The target was a Rieske 2Fe-2S domain-containing protein from Mucilaginibacter.

Target sequence: MKGFTQIQGNIFVEPCKDCGERPVVEQQKGLFIVRCPKHDSHYQTKPGFVDINDWNLKNKVHTSLGATDTKPSKEAS

Starting antibody Fv, with each chain numbered sequentially: VH: EVQLVESGGGLVQPGGSLRLSCAASGFDIDDYATHWVRQAPGKGLEWVGAINVEDDYLNYADSVKGRFTISADTSKNTAYLQMNSLRAEDTAVYYCARIEDEYLTFSFSYWGQGTLVTVSS VL: DIQMTQSPSSLSASVGDRVTITCRASQVIINFLAWYQQKPGKAPKLLIYAYDKLASGVPSRFSGSGSGTDFTLTISSLQPEDFATYYCQQLSSNRLTFGQGTKVEIK

Co-folded model of the target and the binder:
């Protein structure tokens, strides 16, 4: 029942934050996971639709101040 | 060999309730998500919601959240759509559907014949 | 939400015509776009999966193409059994959506 589908190159996806690999889509009997192609222990989205937004949020490498402050400041990335 | 058969459609008054069934054969419904898709007379297709028992997946379209409940009885290999607080705009043919697992994409290869729900005074 | 807009809403054609139906997404989508054929009183039938791949048992006169936001179903030589309504379908993070349909009628 496992199989991986590649996400076409013109769709932006963050690389896996732990290993740098481009994520793949895994089908689990009518539900889908976005996941690292190599490691089961790296982040996987919850089974459902293809949730690229969640994958990108969880794998984004932060290069500026977080959004916890109420007063934005000038940023450099 | 994969078959889906809907039943339980009929005429119901606004505000009423109805339970639809989707009987599956040729596969085990706790292994696959069962999707509900409806089509109002003369209109297009609208996804309603889905259940996968093994993954604890349950999701609904915004148009039916709070009014419809999807469930399954794996011992009967049957999924259910409980429809409450029915409105005229819920009038439709209701299909259950399953995706094709050989294609590894989200596409519905298996559909039931549909069951008509008419919500009218 | 991603809206799927089909064009045209209906068309009239003769047996043997080349027919082209388009489906436009409101934003770039992954290649899980599908096309379905539906005849009156019947459930939809899958024609094309993954935007350009032919489902099992579907005649080779059907083809799919496109990328990004614009997708096309082509019937190279229309047959009597091809008069039907056609729907595209996509999914997004939050929603599975269908186009509004294109009815293909006998001229």
């Amino acid at each position: 029942m496992k199989g991986f589908t590649q996400i076409q190159g013109n769709i932006f996806v963050e690389p896996c934050k732990d290993c740098g690999e481009r994520p793949v889509v895994e089908q689990q009997k009518g539900l889908f996971i976005v996941r690292c192609p190599k490691h089961d222990s790296h982040y996987q989205t919850k089974p459902g639709f293809v949730d690229i937004n969640d994958w990108n949020l969880k794998n984004k490498v932060h290069t500026s101040l977080g959004a916890t402050d109420t007063k934005p400041s000038k940023e450099a990335s | 060999e994969v078959q889906l058969v809907e039943s339980g459609g009929g005429l119901v008054q606004p505000g009423g309730s109805l339970r639809l069934s989707c009987a599956a054969s040729g596969f085990d419904i706790d292994d696959y998500a069962t999707h509900w898709v409806r089509q109002a007379p003369g209109k297009g297709l609208e996804w309603v919601g889905a259940i996968n028992v093994e993954d604890d997946y349950l999701n609904y379209a915004d148009s039916v959240k709070g009014r419809f409940t999807i469930s399954a009885d794996t011992s009967k290999n049957t999924a259910y759509l409980q429809m409450n607080s029915l409105r005229a705009e819920d009038t439709a043919v209701y299909y259950c559907a399953r995706i094709e697992d050989e294609y590894l994409t989200f596409s519905f290869s298996y559909w039931g014949q549909g069951t008509l729900v008419t919500v009218s005074s | 939400d991603i809206q799927m807009t089909q064009s045209p809403s209906s068309l009239s054609a003769s047996v043997g015509d080349r027919v082209t139906i388009t489906c436009r997404a409101s934003q770039v989508i992954i290649n899980f776009l599908a096309w379905y054929q539906q005849k009156p009183g019947k459930a939809p039938k899958l024609l094309i999966y993954a935007y350009d791949k032919l489902a099992s048992g579907v005649p080779s006169r059907f083809s799919g193409s496109g990328s990004g936001t614009d997708f096309t179903l082509t019937i190279s030589s229309l047959q009597p059994e091809d008069f039907a309504t056609y729907y595209c379908q996509q999914l997004s993070s939050n929603r599975l959506t269908f186009g509004q349909g294109t009815k293909v009628e006998i001229k």

All structures, and all judgments of whether a change strengthened, weakened or maintained binding, were computed rather than measured.

The first mutant, heavy-chain I99P, replaced a CDR-H3 isoleucine that lay against target Gly30 and Phe32. Predicted affinity fell relative to the starting design, which remained the reference. No reliable binding pose emerged, possibly because proline restricted the loop backbone and removed the branched side chain that had met the target.

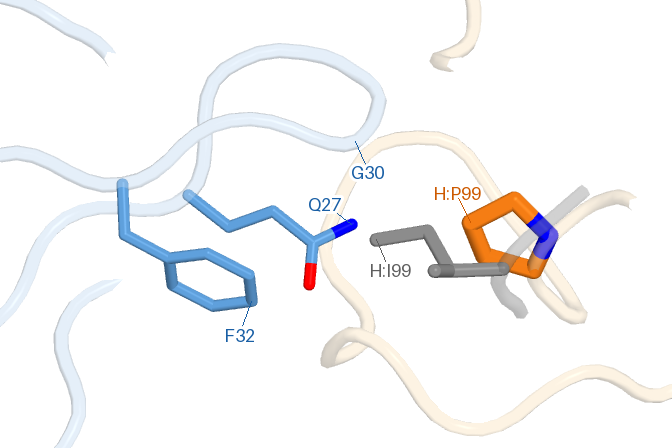
Heavy-chain I99P, overlaid on the reference pose near target Gln27, Gly30 and Phe32, with the old side chain in gray, the new one in orange and target residues in blue. Throughout, dashed lines are the polar contacts of just the one model drawn; a bond that most other predictions lack is treated as absent in the text.

Heavy-chain F106W enlarged a CDR-H3 ring that contacted target Phe32 and Phe49. This substitution lowered predicted affinity, and the complex could not be modelled with confidence. The indole may have been too bulky for the space beside the target's phenylalanines.

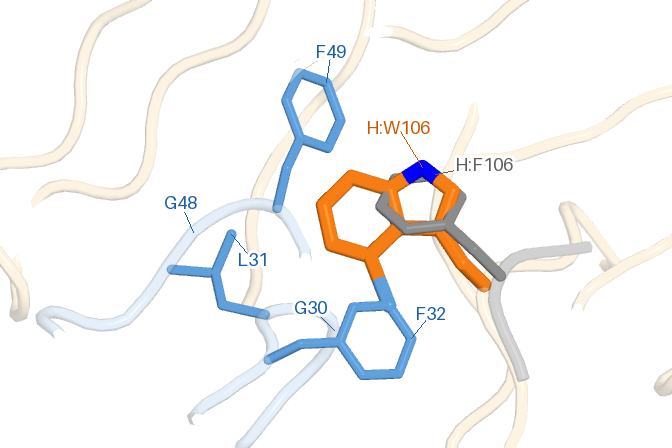
Heavy-chain F106W with target Gly30, Leu31, Phe32, Gly48 and Phe49.

In CDR-L3, light-chain L91V shortened a side chain that touched target Phe49 and Val50. Predicted affinity rose, and the mutant became the reference. Light-chain Val91 retained only Phe49, and contacts were also lost between heavy-chain Asn52 and target Leu31 and between light-chain Ser93 and target Asp51. The contacts did not explain the gain, although a compact side chain may have fitted more easily.

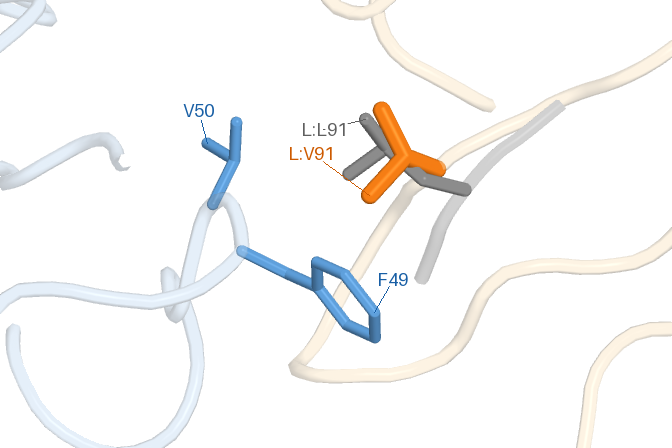
Light-chain L91V with target Phe49 and Val50.

Heavy-chain F106G removed the ring that met target Phe32 and Phe49. Predicted affinity dropped. The glycine only grazed target Gln27 and Phe32, and heavy-chain Leu104 lost its backbone hydrogen bond to target Thr5. Together with the tryptophan result, this suggested that the site needed filling by a group about the size of phenylalanine.

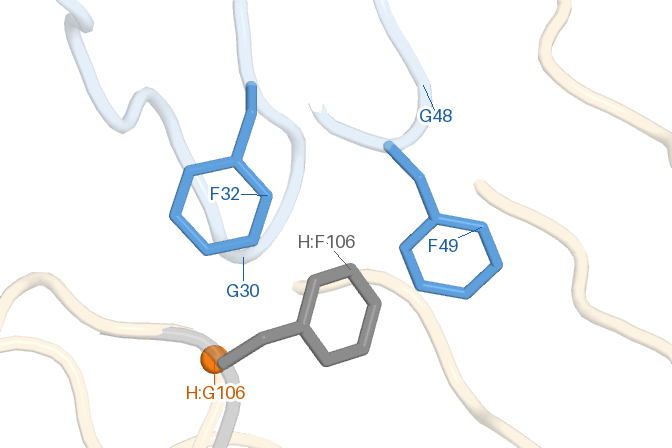
Heavy-chain F106G with target Gly30, Phe32, Gly48 and Phe49.

Heavy-chain I99T placed a smaller, polar residue where isoleucine contacted target Gly30 and Phe32. The result was a fall in predicted affinity. Threonine kept only marginal contact with Gly30. Heavy-chain Thr105 gained hydrogen bonding to target Gln27, but heavy-chain Leu104 lost its hold on target Gly3 and Thr5, suggesting that isoleucine had helped position the loop as well as covering nonpolar surface.

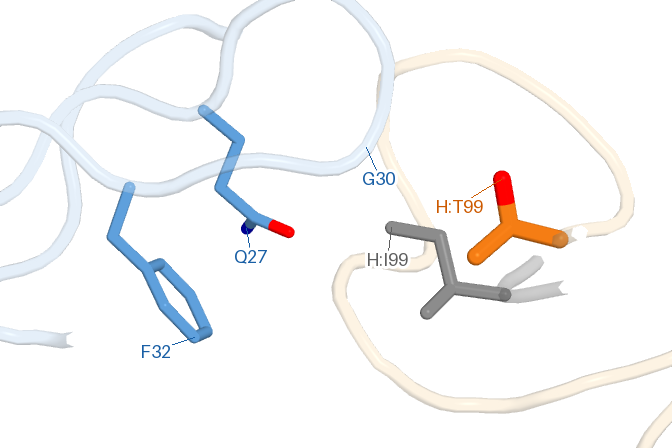
Heavy-chain I99T with target Gln27, Gly30 and Phe32.

The next mutant combined heavy-chain Y32K with light-chain I29N+V91I+L96Y. Heavy-chain Tyr32 had skimmed target Lys29 and Gly30, the backbone of light-chain Ile29 had hydrogen-bonded to target Gln8, and light-chain Val91 and Leu96 had both met target Phe49. Predicted affinity fell sharply, and no dependable pose was obtained. Crowding at Phe49 and repulsion from Lys29 were both plausible, but no single substitution could be blamed.

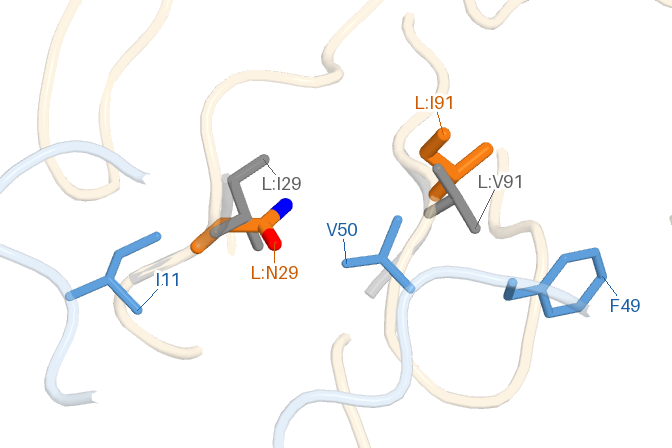
Light-chain V91I+I29N, overlaid on the reference pose, with target Ile11, Phe49 and Val50.

Heavy-chain Y57F removed the hydroxyl from a CDR-H2 ring resting on target Leu31 and Gly48. Predicted affinity increased, and the substitution was carried into the reference. The phenylalanine kept those contacts and also reached target Phe49, so a wholly nonpolar ring probably suited this hydrophobic patch better. The salt bridge to target Lys29 passed from heavy-chain Glu54 to Asp31.

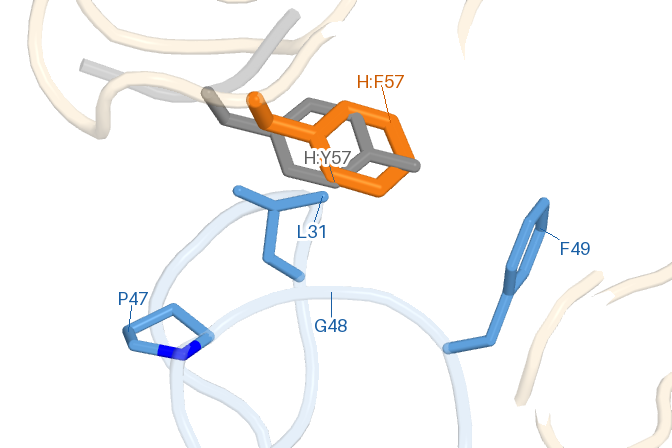
Heavy-chain Y57F with target Leu31, Pro47, Gly48 and Phe49.

Heavy-chain T105L altered a CDR-H3 residue in slight contact with target Gln27 and Phe32. Predicted affinity declined. Leucine settled against Phe32, but heavy-chain Ile99 lost that same partner, and heavy-chain Leu104 lost target Gly3 and Thr5. The larger side chain apparently displaced its neighbors, a cost that a new salt bridge between heavy-chain Asp56 and target Lys46 did not offset.

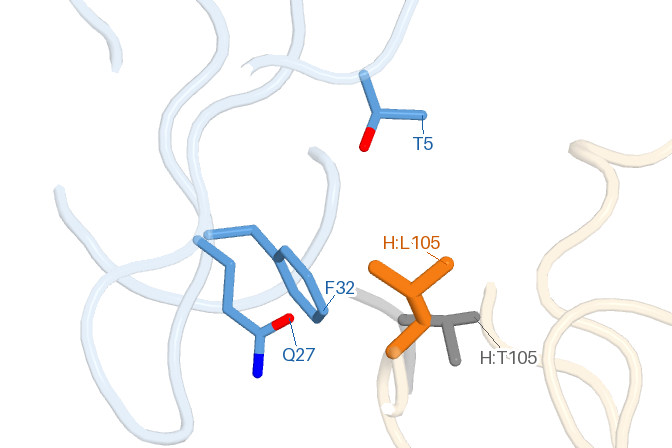
Heavy-chain T105L with target Thr5, Gln27 and Phe32.

Heavy-chain D56K+F106Y was then paired with light-chain S92G+L96G. Heavy-chain Asp56 had grazed target Lys46, and heavy-chain Phe106 had contacted target Phe32 and Phe49. Light-chain Ser92 had brushed target Phe49 and Val50, while light-chain Leu96 had rested on Phe49. A large fall in predicted affinity followed. Heavy-chain Lys56 made no stable contact, heavy-chain Tyr106 met target Gln27 and Phe32, and light-chain Gly96 scarcely reached Phe49. Although light-chain Gly92 formed a backbone hydrogen bond with Val50, the uncovering of Phe49 may have mattered more; the substitutions were not separated.

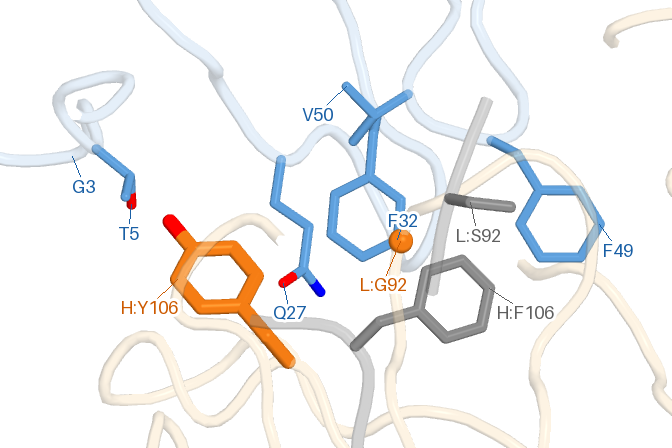
Heavy-chain F106Y and light-chain S92G, with the reference overlaid on the mutant pose, near target Gly3, Thr5, Gln27, Phe32, Phe49 and Val50.

Another mutant joined heavy-chain D55F+I99D+E100G to light-chain R95P. In the heavy chain, Asp55 had touched target Leu31, Ile99 had touched target Gly30 and Phe32, and the Glu100 backbone had hydrogen-bonded to target Gln27. Light-chain Arg95 had only skirted target Phe49. Predicted affinity was essentially unchanged, and the reference was retained. Heavy-chain Phe55 spread across target Lys29, Leu31 and Pro47, whereas the other new residues made little or no contact. The added aromatic surface may have balanced the losses in CDR-H3.

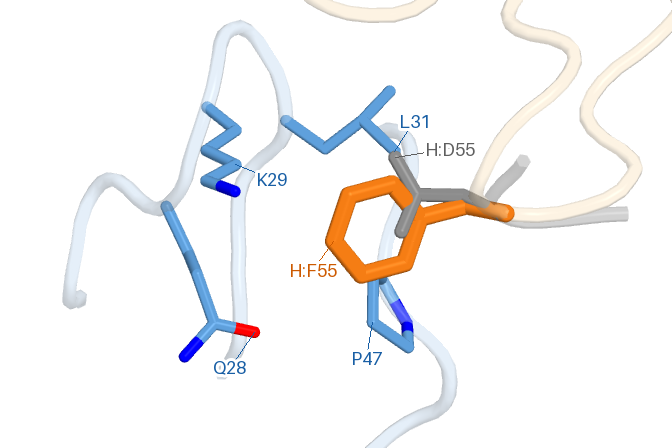
Heavy-chain D55F with target Gln28, Lys29, Leu31 and Pro47.

Heavy-chain E54D shortened a CDR-H2 residue that had no persistent target contact in the reference. Predicted affinity held steady, and the substitution was not adopted. Aspartate likewise stayed clear of the target, consistent with little effect from a change that preserved charge outside the contact surface.

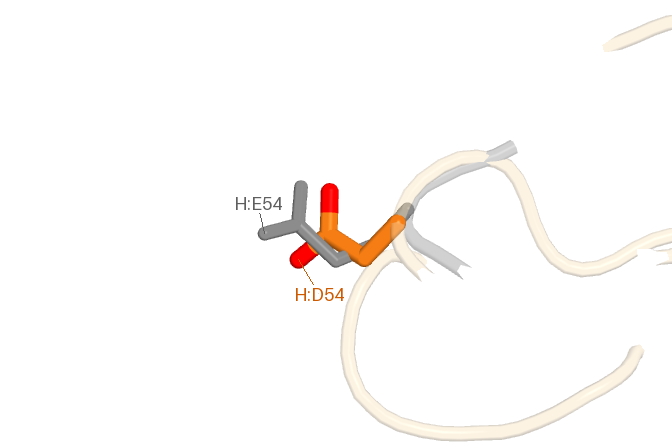
Heavy-chain E54D, with no target residue close enough to be shown.

Light-chain S92R introduced a long, charged side chain where serine had brushed target Phe49 and Val50. Predicted affinity fell steeply. Arginine made only glancing contact with target Ile11, Val50 and Ile52, while light-chain Ser93 lost its contact with target Asp51 and its hydrogen bonds to the backbone of target Ile52 and Asn53. The arginine probably suited these nonpolar surroundings poorly and pushed the adjacent residue out of place.

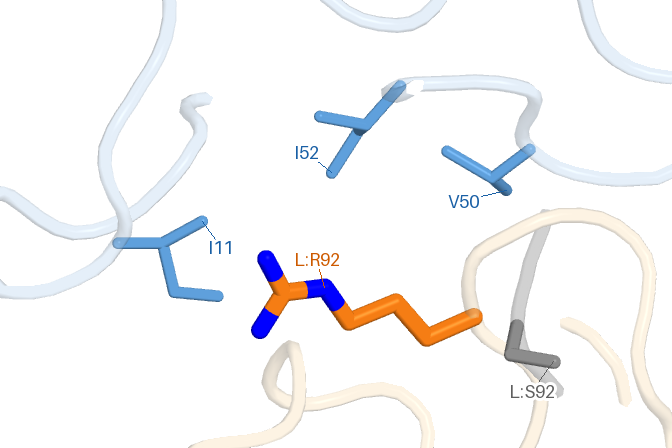
Light-chain S92R with target Ile11, Val50 and Ile52.

Heavy-chain D56R+L104V was combined with light-chain I30M+S92Y. Heavy-chain Asp56 had lain at the edge of target Lys46, and heavy-chain Leu104 had contacted target Gly3 and made backbone hydrogen bonds to target Thr5 and Gln27. Light-chain Ile30 had met target Ile11 and Val50, and light-chain Ser92 had grazed target Phe49 and Val50. Predicted affinity was much lower, and the binding pose was uncertain. Bulk at light-chain position 92 may again have contributed, but its effect could not be isolated.

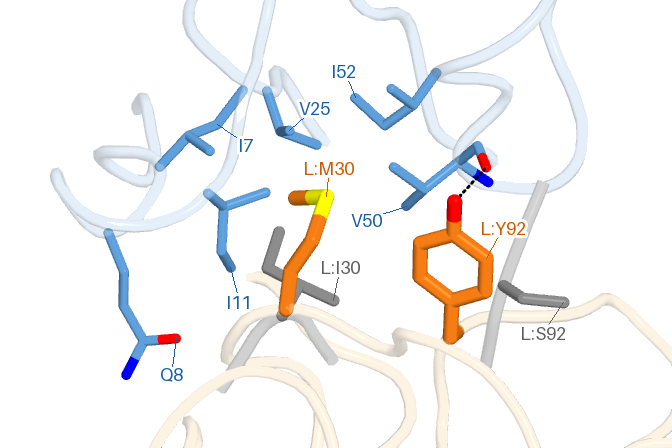
Light-chain I30M+S92Y with target Ile7, Gln8, Ile11, Val25, Val50 and Ile52.

A further mutant carried heavy-chain Y32F+Y103V+T105P and light-chain N94S. Heavy-chain Tyr32 had rested on target Lys29. The other contacts had been faint: heavy-chain Tyr103 with target Gln27, heavy-chain Thr105 with target Gln27 and Phe32, and light-chain Asn94 with target Phe49. The combination markedly reduced predicted affinity. Heavy-chain Phe32 only skimmed target Lys29 and Gly30, while heavy-chain Val103 and light-chain Ser94 stayed peripheral. Heavy-chain Pro105 engaged target Phe32 as heavy-chain Ile99 lost it and heavy-chain Leu104 lost target Gly3. This resembled T105L and suggested, without proving, a similar disturbance of CDR-H3.

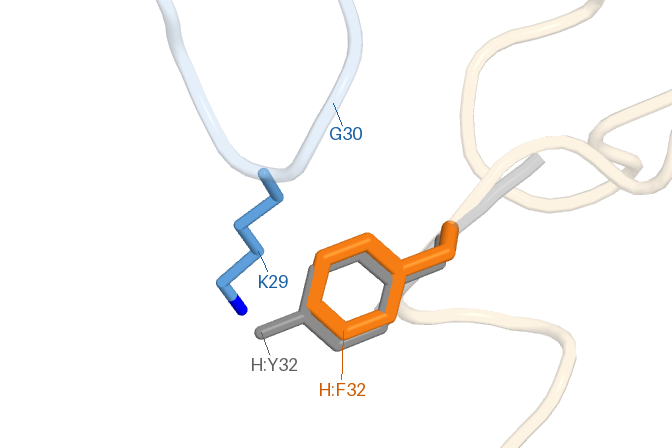
Heavy-chain Y32F with target Lys29 and Gly30.

Heavy-chain Y32H+A33P was tested with light-chain S93N+N94S. Heavy-chain Tyr32 had contacted target Lys29, and heavy-chain Ala33 had just reached target Leu31. Light-chain Ser93 had hydrogen-bonded to the backbone of target Val50, Ile52 and Asn53 and touched Asp51 and Asn53, while light-chain Asn94 had grazed target Phe49. Predicted affinity rose, and all four substitutions entered the reference.

Heavy-chain His32 kept Lys29, and heavy-chain Pro33 sat against target Gly30 and Leu31. Light-chain Asn93 preserved the hydrogen bonds but not the Asp51 contact, and light-chain Ser94 remained marginal. Heavy-chain Asp101 gained a hydrogen bond to the Gly30 backbone, although heavy-chain Ile99 lost target Phe32 and heavy-chain Leu104 lost its backbone hydrogen bonds. A closer fit around target residues 29–31 may have accounted for the gain, which could not be assigned to any one substitution.

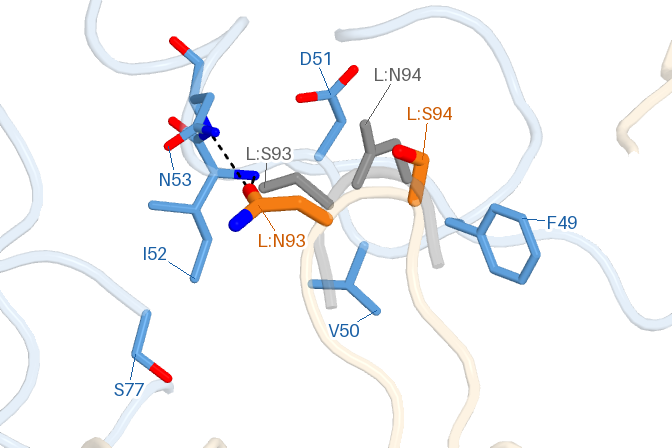
Light-chain S93N+N94S with target Phe49, Val50, Asp51, Ile52, Asn53 and Ser77.

Heavy-chain I99D, now made alone, replaced an isoleucine that contacted target Gly30. Predicted affinity fell substantially. Aspartate merely brushed target Gln27 and Gly30, heavy-chain His32 and Asp101 lost target Lys29, and Asp101 lost its hydrogen bond to Gly30. A charge here probably unsettled the surrounding loops. Its earlier tolerance may have depended on the accompanying substitutions or on the different reference.

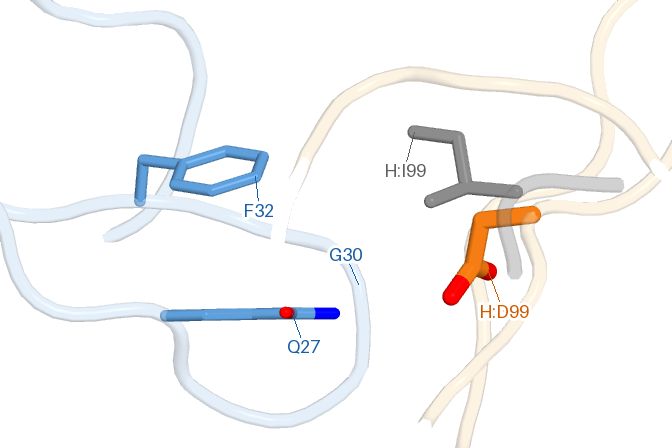
Heavy-chain I99D with target Gln27, Gly30 and Phe32.

The best design overall carried heavy-chain Y32H+A33P+Y57F and light-chain L91V+S93N+N94S. Its predicted affinity was far higher than that of the starting design, and its interface was modelled with moderate confidence.

Final sequence: VH: EVQLVESGGGLVQPGGSLRLSCAASGFDIDDHPTHWVRQAPGKGLEWVGAINVEDDFLNYADSVKGRFTISADTSKNTAYLQMNSLRAEDTAVYYCARIEDEYLTFSFSYWGQGTLVTVSS VL: DIQMTQSPSSLSASVGDRVTITCRASQVIINFLAWYQQKPGKAPKLLIYAYDKLASGVPSRFSGSGSGTDFTLTISSLQPEDFATYYCQQVSNSRLTFGQGTKVEIK

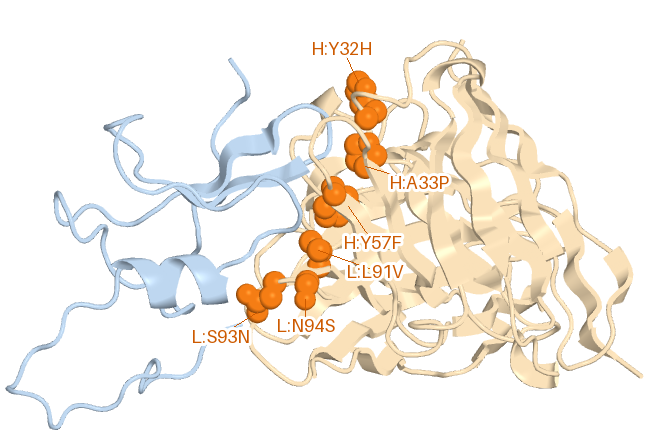
The final complex, with the target in pale blue, the binder in pale orange and side chains that differ from the start as orange spheres.

Overall, the predictions favored closely fitted, nonpolar coverage of target Leu31, Phe32, Phe49 and Val50. Phenylalanine was preferred at heavy-chain positions 57 and 106, and valine over leucine at light-chain position 91. Heavy-chain Trp47 and light-chain Leu96 added to the enclosure of target Phe49, while light-chain Ile30 and Phe32 covered target Val50. Around target Lys29 and Gly30, the favored arrangement in the heavy chain was acidic Asp31, the His32–Pro33 pair, hydrophobic Ile99 and hydrogen-bonding Asp101. In the light chain, it was a small serine at position 92, followed by a polar residue able to hydrogen-bond to the backbone of target Ile52 and Asn53.

The predictions disfavored enlarging or removing the ring at heavy-chain position 106, placing proline or a polar residue alone at heavy-chain position 99, and adding bulk at heavy-chain position 105 or light-chain position 92. New contacts generally did not help when they came at the expense of those made by neighboring residues.